Mutating a nanobody against a bacterial aldo/keto reductase

The target is a bacterial aldo/keto reductase, or possibly one domain of it: MKTVRLNNGVQMPILGLGVFRVSDPQQCEKSVYEAINAGYRLIDTAAAYENEEAVGRGIKKSGVERQELFITTKLWVQDAGYESTKEAFAKSLKKLQLDYLDLYLIHQPFGDIYGSWKAMEELYKEGKIRAIGVSNFYPDRLADLMVHHEIVPAVNQIETHPYWQQVEGQ

The starting binder is a nanobody of 118 residues: QVQLQESGGGLVQPGGSLRLSCAASGSTFSNSRVGWYRQVPGKERELVATIASGGDTYFADSARGRFTISRGNAKNTVYLQMNNLKPEDTAVYYCWSMFFNSISGYTWGQGTQVTVSS

This is the structural model for those sequences.
């Protein structure tokens, strides 16, 4: 299986299933389960997709060991801020039925993203998140975040179709 | 397959010191964040300290100022020096590490008992 190495050494699969706009819970659960059985090892969701519970059920139904799966979700703009990020993260873990995330992203560059990033840095240092990153950050916002914080984002995901199309590693 | 083995636990009087070691086998600690959690029976595991591959450290409030964490001369060992131990430090101490030879997961050791009592 092909992977890319993130800036902290984490290996992220280049082939994954995105579940954007898969809102029907039974269809979402089935899609996740079938993708994992077909050999997908990265599942990309978000709090804003309102399907994390269905994703969690699909993962559990697959019977694939947790350490063989790379699970990504995202913090929504309404939950930005130091305390609300910690609360939103805990809710995402509970819905997904996971003890940790492989990748956690700030979904959009709005709101108190500095508070959010600080909370995510702590969760990373605690071992609750294996990599932290951002989504839809353009170069000026990314540079600003990096100047003010200790940990550089491992990923800047630009929003596209619900399926991860590929990124060849270097 | 990577395995972690803790050592150095035991019985110690209040105010005493212990040095815990975590040795990895099957792979190296390169580029990994490594750390220690502890667990009192009936409670969730609690972070104690972590150390990044570059040496940057992070401590829980309960450990800050009394404990230090370091990488040993052999790159496959991490140490937790615990000073001025108190009865509330009594727990099973677990080493953990994020290893990069898989796409996900953490490795946990089996744990070593630390008991602080007279």

Residues are numbered sequentially along each chain, not by an antibody scheme. The binder's CDR2 and nearby framework meet the end of a target helix at K125 and E126. Its CDR3 lies across target G127, R130 and Y100, reaching Q67 and the N-terminal segment. All structures here, and all verdicts on whether binding rises, falls or holds, are computed rather than measured.

Does F29->L in CDR1 reduce how well the binder holds onto the target? Yes, the predicted hold is reduced, and the starting design remains the running best. Binder F29 has no consistent target contact, yet the mutant cannot be placed reliably. The contacts do not explain this, though the ring may support the loop's fold.

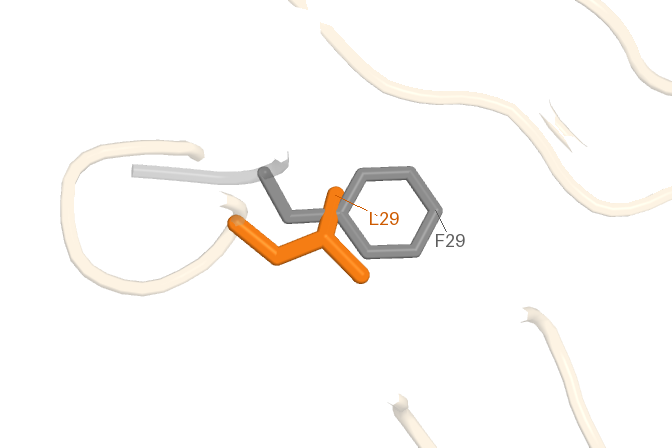
F29->L is shown with the old side chain gray and the new one orange; target residues, blue in close-ups, are too distant to appear here. Dashes in these pictures mark polar contacts in a single prediction; some don't hold up in repeat predictions, and the text doesn't count them.

Judge the CDR3 mutant with M98->W, S102->T and Y106->R: does binding drop? No, predicted binding climbs sharply, and this becomes the running best. Binder M98 rested against target R130 alone, whereas the broader W98 also covers target Y100, G127 and I129. Binder Y106 hydrogen-bonded to the target backbone at G127 and I129; R106 bonds to it at G127 and D99 and forms a salt bridge with D99. Binder position 102 only grazes the target either way. Wider packing and the new charge pair probably matter, but neither is isolated.

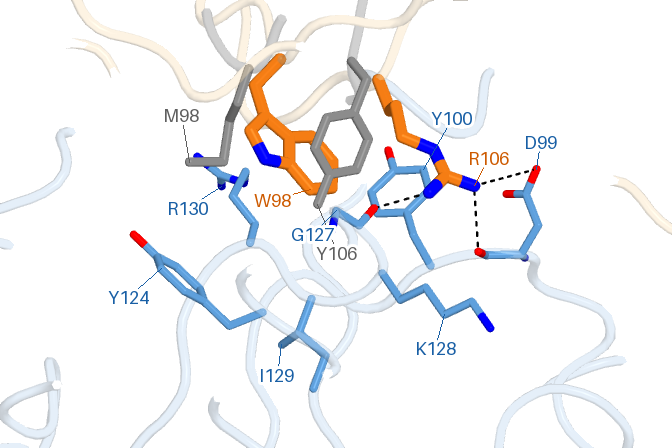
Y106->R and M98->W are shown with target D99, Y100, G127, I129 and R130.

Would T50->S in CDR2 with W96->L in CDR3 hurt how this binder sticks? Yes, it is predicted to hurt badly. Binder T50 hydrogen-bonds to the backbone of target K125 and leans on E126, while binder W96 lies against target G127. The mutant has no dependable placement. Leucine may be too small to reach a glycine surface, though the blame could be shared.

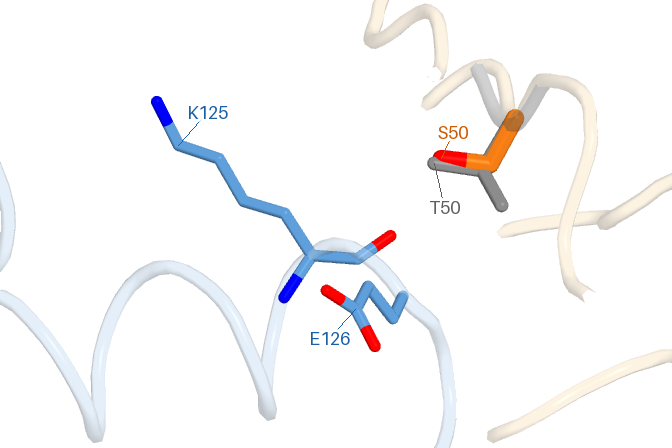
T50->S is laid onto the earlier design's pose beside target K125 and E126.

Does T50->S with F100->Y in CDR3 loosen the binder's hold? No, the predicted hold is about the same, and neither mutation is kept. Binder S50 retains the backbone bond to target K125 but no longer leans on E126. Binder F100 only brushed target R130, and its tyrosine replacement settles against target G9 and V10. Since serine is tolerated here, W96->L is the likelier cause of the previous loss.

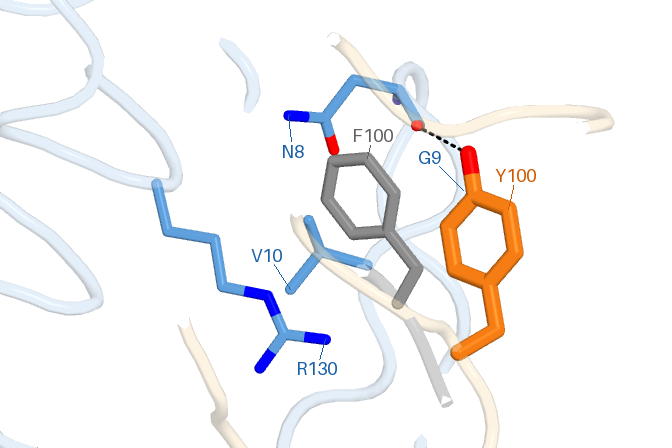
F100->Y is shown with target N8, G9, V10 and R130.

Judge the R106->K mutant: does binding drop? Yes, predicted binding drops steeply, with no reliable bound arrangement. Lysine keeps the positive charge, so charge alone seems insufficient. Arginine's branched tip is probably better able to pair with target D99 while bonding to the backbone at D99 and G127.

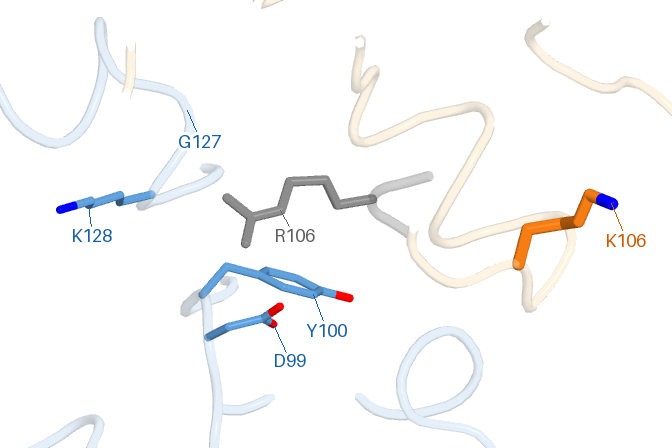
R106->K is laid onto the earlier pose near target D99, Y100, G127 and K128.

Would F100->D, S104->Y and R106->F, all in CDR3, hurt binding? Yes, a large loss is predicted, and the mutant's placement is uncertain. Binder S104 hydrogen-bonds to target Y100 and D102, where tyrosine may fit poorly. Phenylalanine cannot replace the salt bridge from binder R106 to target D99, and aspartate puts a charge where a ring skimmed target R130. Any of these could contribute.

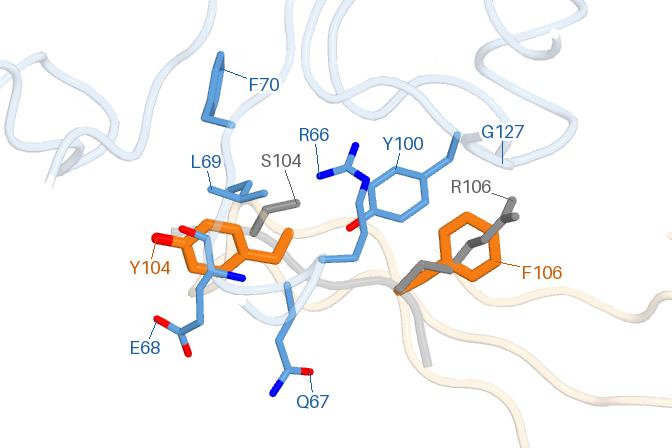
S104->Y and R106->F are laid onto the earlier pose near target Q67, E68, Y100 and G127.

Does Y58->F in CDR2 weaken the binder's grip? No, the modelled grip is essentially unaffected, and the running best keeps tyrosine. Both rings lie against target E122, K125 and E126, which suggests that the hydroxyl is dispensable.

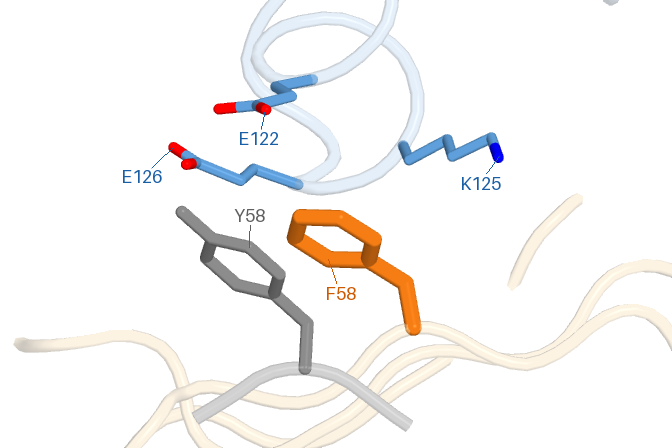
Y58->F is shown with target E122, K125 and E126.

Judge the mutant pairing R33->E in CDR1 with F100->Y: does binding drop? Yes, computed binding drops a long way, and no convincing complex emerges. Binder R33 sits against target K125, so glutamate might look like a better charge partner. Yet F100->Y, near target R130, was tolerated in an earlier pairing, which casts suspicion on R33->E.

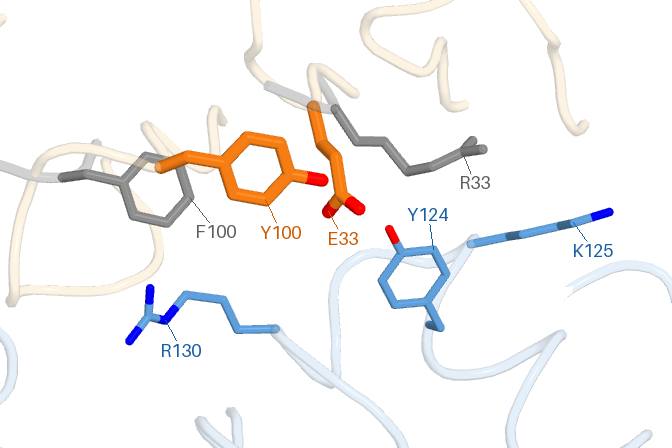
F100->Y and R33->E are laid onto the earlier pose near target Y124, K125 and R130.

Would T50->P with T102->N hurt how the binder sticks? Yes, it is predicted to hurt greatly, leaving no trustworthy placement. Proline lacks the hydroxyl that threonine and serine can offer the backbone of target K125, and it may distort the binder's strand. Binder T102 only grazes target Q67, so it seems the lesser suspect.

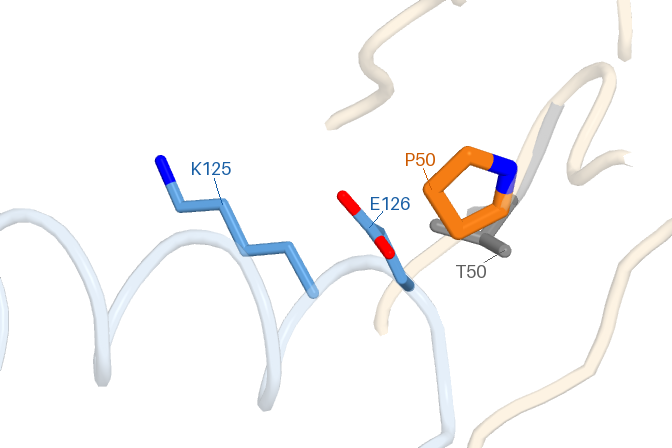
T50->P is laid onto the earlier pose beside target K125 and E126.

Does R33->Y reduce the binder's hold? Yes, the predicted hold is greatly reduced, and the mutant cannot be positioned reliably. Both replacements tried for binder R33 have now accompanied large losses. Its long, flexible chain may suit the space beside target K125, but that contact hardly explains such sensitivity.

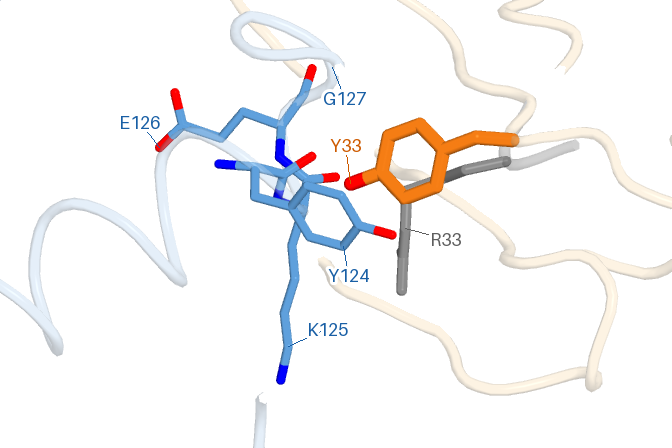
R33->Y is laid onto the earlier pose near target Y124, K125, E126 and G127.

Judge the mutant with N31->E in CDR1 and S104->R: does binding drop? No, predicted binding climbs, and both mutations join the running best. Binder N31 had no stable partner, whereas E31 forms a salt bridge with target R5. Binder R104 gives up serine's hydrogen bonds to target Y100 and D102, but forms salt bridges with target E65 and E68 and bonds through its backbone to R130. Complementary charge plausibly explains the gain, though neither mutation is tested alone.

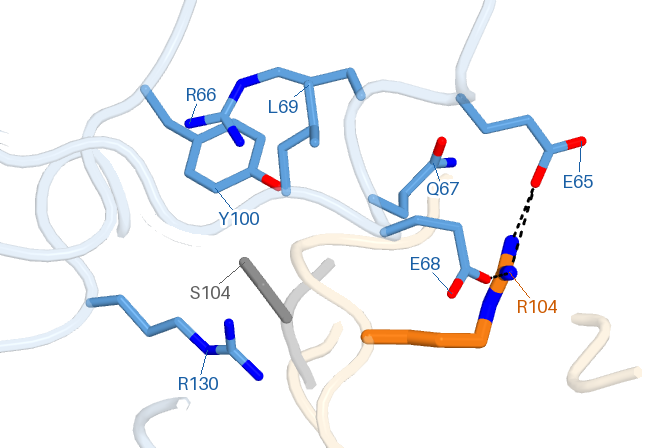
S104->R is shown with target E65, Q67, E68, Y100 and R130.

Would W98->L with R106->P hurt binding? Yes, it is expected to hurt severely, and the bound arrangement becomes uncertain. Leucine offers less surface than the tryptophan spanning target Y100, G127 and R130. Proline cannot pair with target D99, and it constrains the loop's backbone.

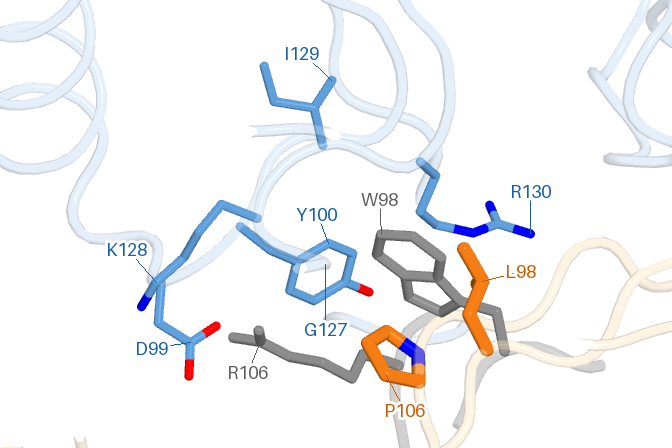
R106->P and W98->L are shown with target D99, Y100, G127 and R130.

Does W98->L with F100->I loosen the hold? Yes, the predicted hold is much weaker. Binder L98 still reaches target R130 but loses Y100 and G127. Binder I100 keeps phenylalanine's contact with target G9 and V10 but loses its backbone bond to Q11, and binder I103 loses its backbone bond to target R130. Reduced packing at position 98 is a likely cause, though it is not isolated.

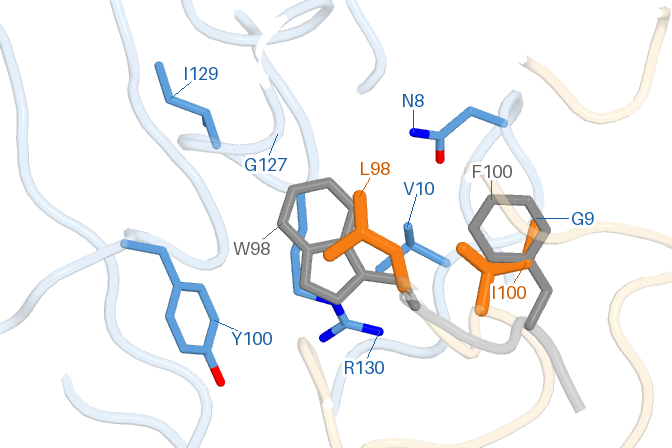
F100->I and W98->L are shown with target G9, V10, Y100, G127 and R130.

Judge the Y58->D mutant: does binding drop? Yes, modelled binding drops heavily. Binder Y58 rests on target K125, which aspartate scarcely reaches. Since phenylalanine was tolerated, the ring appears to be what matters, and a negative charge may also be unwelcome near target E122 and E126.

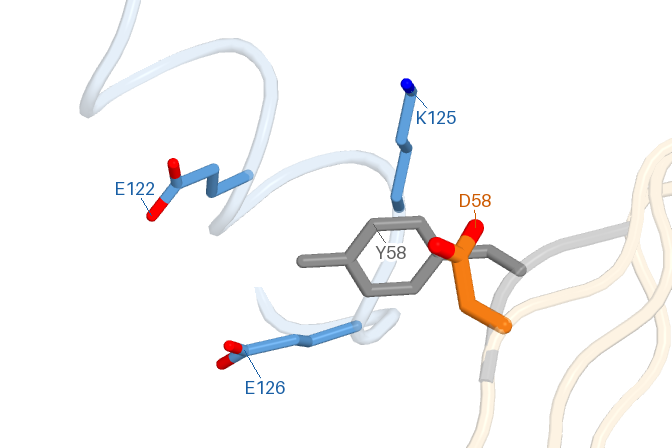
Y58->D is shown with target E122, K125 and E126.

Would W98->L with I103->P in CDR3 hurt how the binder sticks? Yes, a large loss is predicted, with no dependable placement. Binder I103 touches target M1 and bonds through its backbone to R130, an arrangement proline could disrupt. The tryptophan covering target Y100, G127 and R130 is also gone, so proline's own effect is unknown.

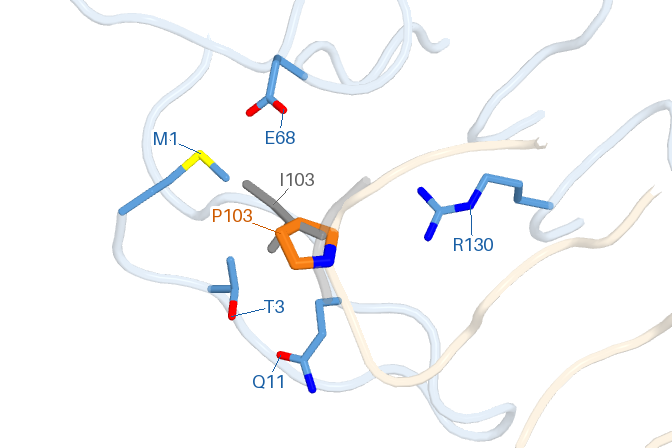
I103->P is shown with target M1, T3, Q11, E68 and R130.

Does F99->G in CDR3 reduce the binder's hold? No, the predicted hold becomes firmer, and this mutant is the new running best. Binder F99 had no lasting target contact, and G99 merely brushes target R130. Nearby, binder N101 gains a hydrogen bond to target Q11 and binder I103 gains packing against target P13 and R41, while binder F100 leaves target G9 and V10. Glycine may give the loop freedom to settle differently.

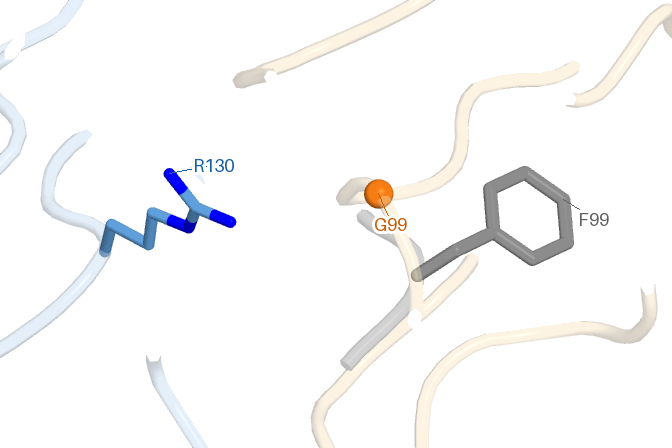
F99->G is shown with target R130.

Judge the mutant with Y58->F, N101->Q and T102->S: does binding drop? No, predicted binding holds about steady, and the running best is unchanged. Binder F58 keeps the ring against target K125 and E126 and adds E122. In CDR3, binder S102 preserves the backbone bond to target R130, while Q101 loses the hydrogen bond to target Q11. That bond may be dispensable, or small effects may cancel.

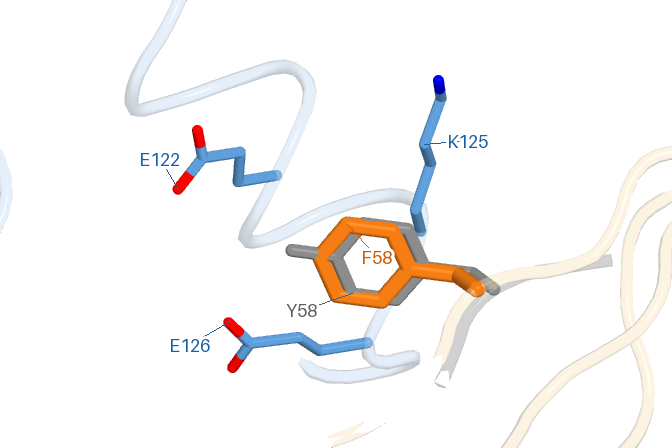
Y58->F is shown beside target E122, K125 and E126.

The best design overall carries N31->E, M98->W, F99->G, S102->T, S104->R and Y106->R. It is predicted to bind far better than the start, with a confidently modelled interface.

Its sequence is: QVQLQESGGGLVQPGGSLRLSCAASGSTFSESRVGWYRQVPGKERELVATIASGGDTYFADSARGRFTISRGNAKNTVYLQMNNLKPEDTAVYYCWSWGFNTIRGRTWGQGTQVTVSS

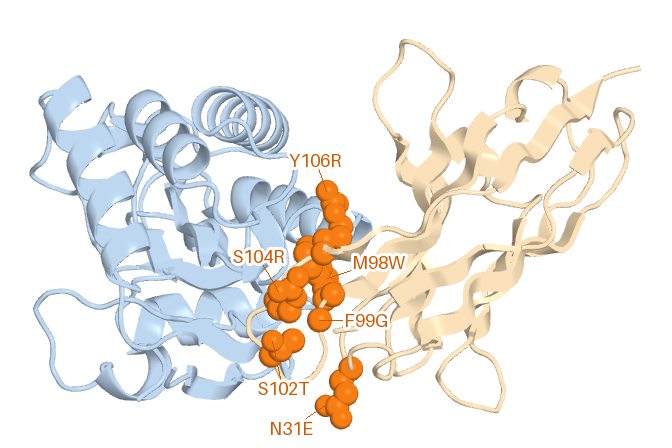
The whole final complex is shown with the target pale blue, the binder pale orange and the side chains that differ from the start as orange spheres.

Against this target, the predictions favor a CDR3 that combines broad packing with well-placed positive charge. Tryptophan at binder position 98 covers target Y100, G127, I129 and R130, and arginine at 106 engages target D99 and the nearby backbone. Arginine at binder 104 meets target E65 and E68, and glutamate at binder 31 meets target R5, although these two are supported only as a pair. Glycine at binder 99 appears to help I103 settle against the target.

Around target K125 to G127, the predictions favor a binder with arginine at 33, an aromatic ring at 58, a small hydroxyl side chain at 50 and probably tryptophan at 96. Conservative changes at binder positions 100 to 102 appear tolerated. Leucine at 29, tyrosine at 33, aspartate at 58 and even lysine at 106 are each predicted to weaken binding. On the less direct evidence of combined mutations, the predictions also favor avoiding glutamate at 33, leucine at 96 or 98, and proline at 50, 103 or 106.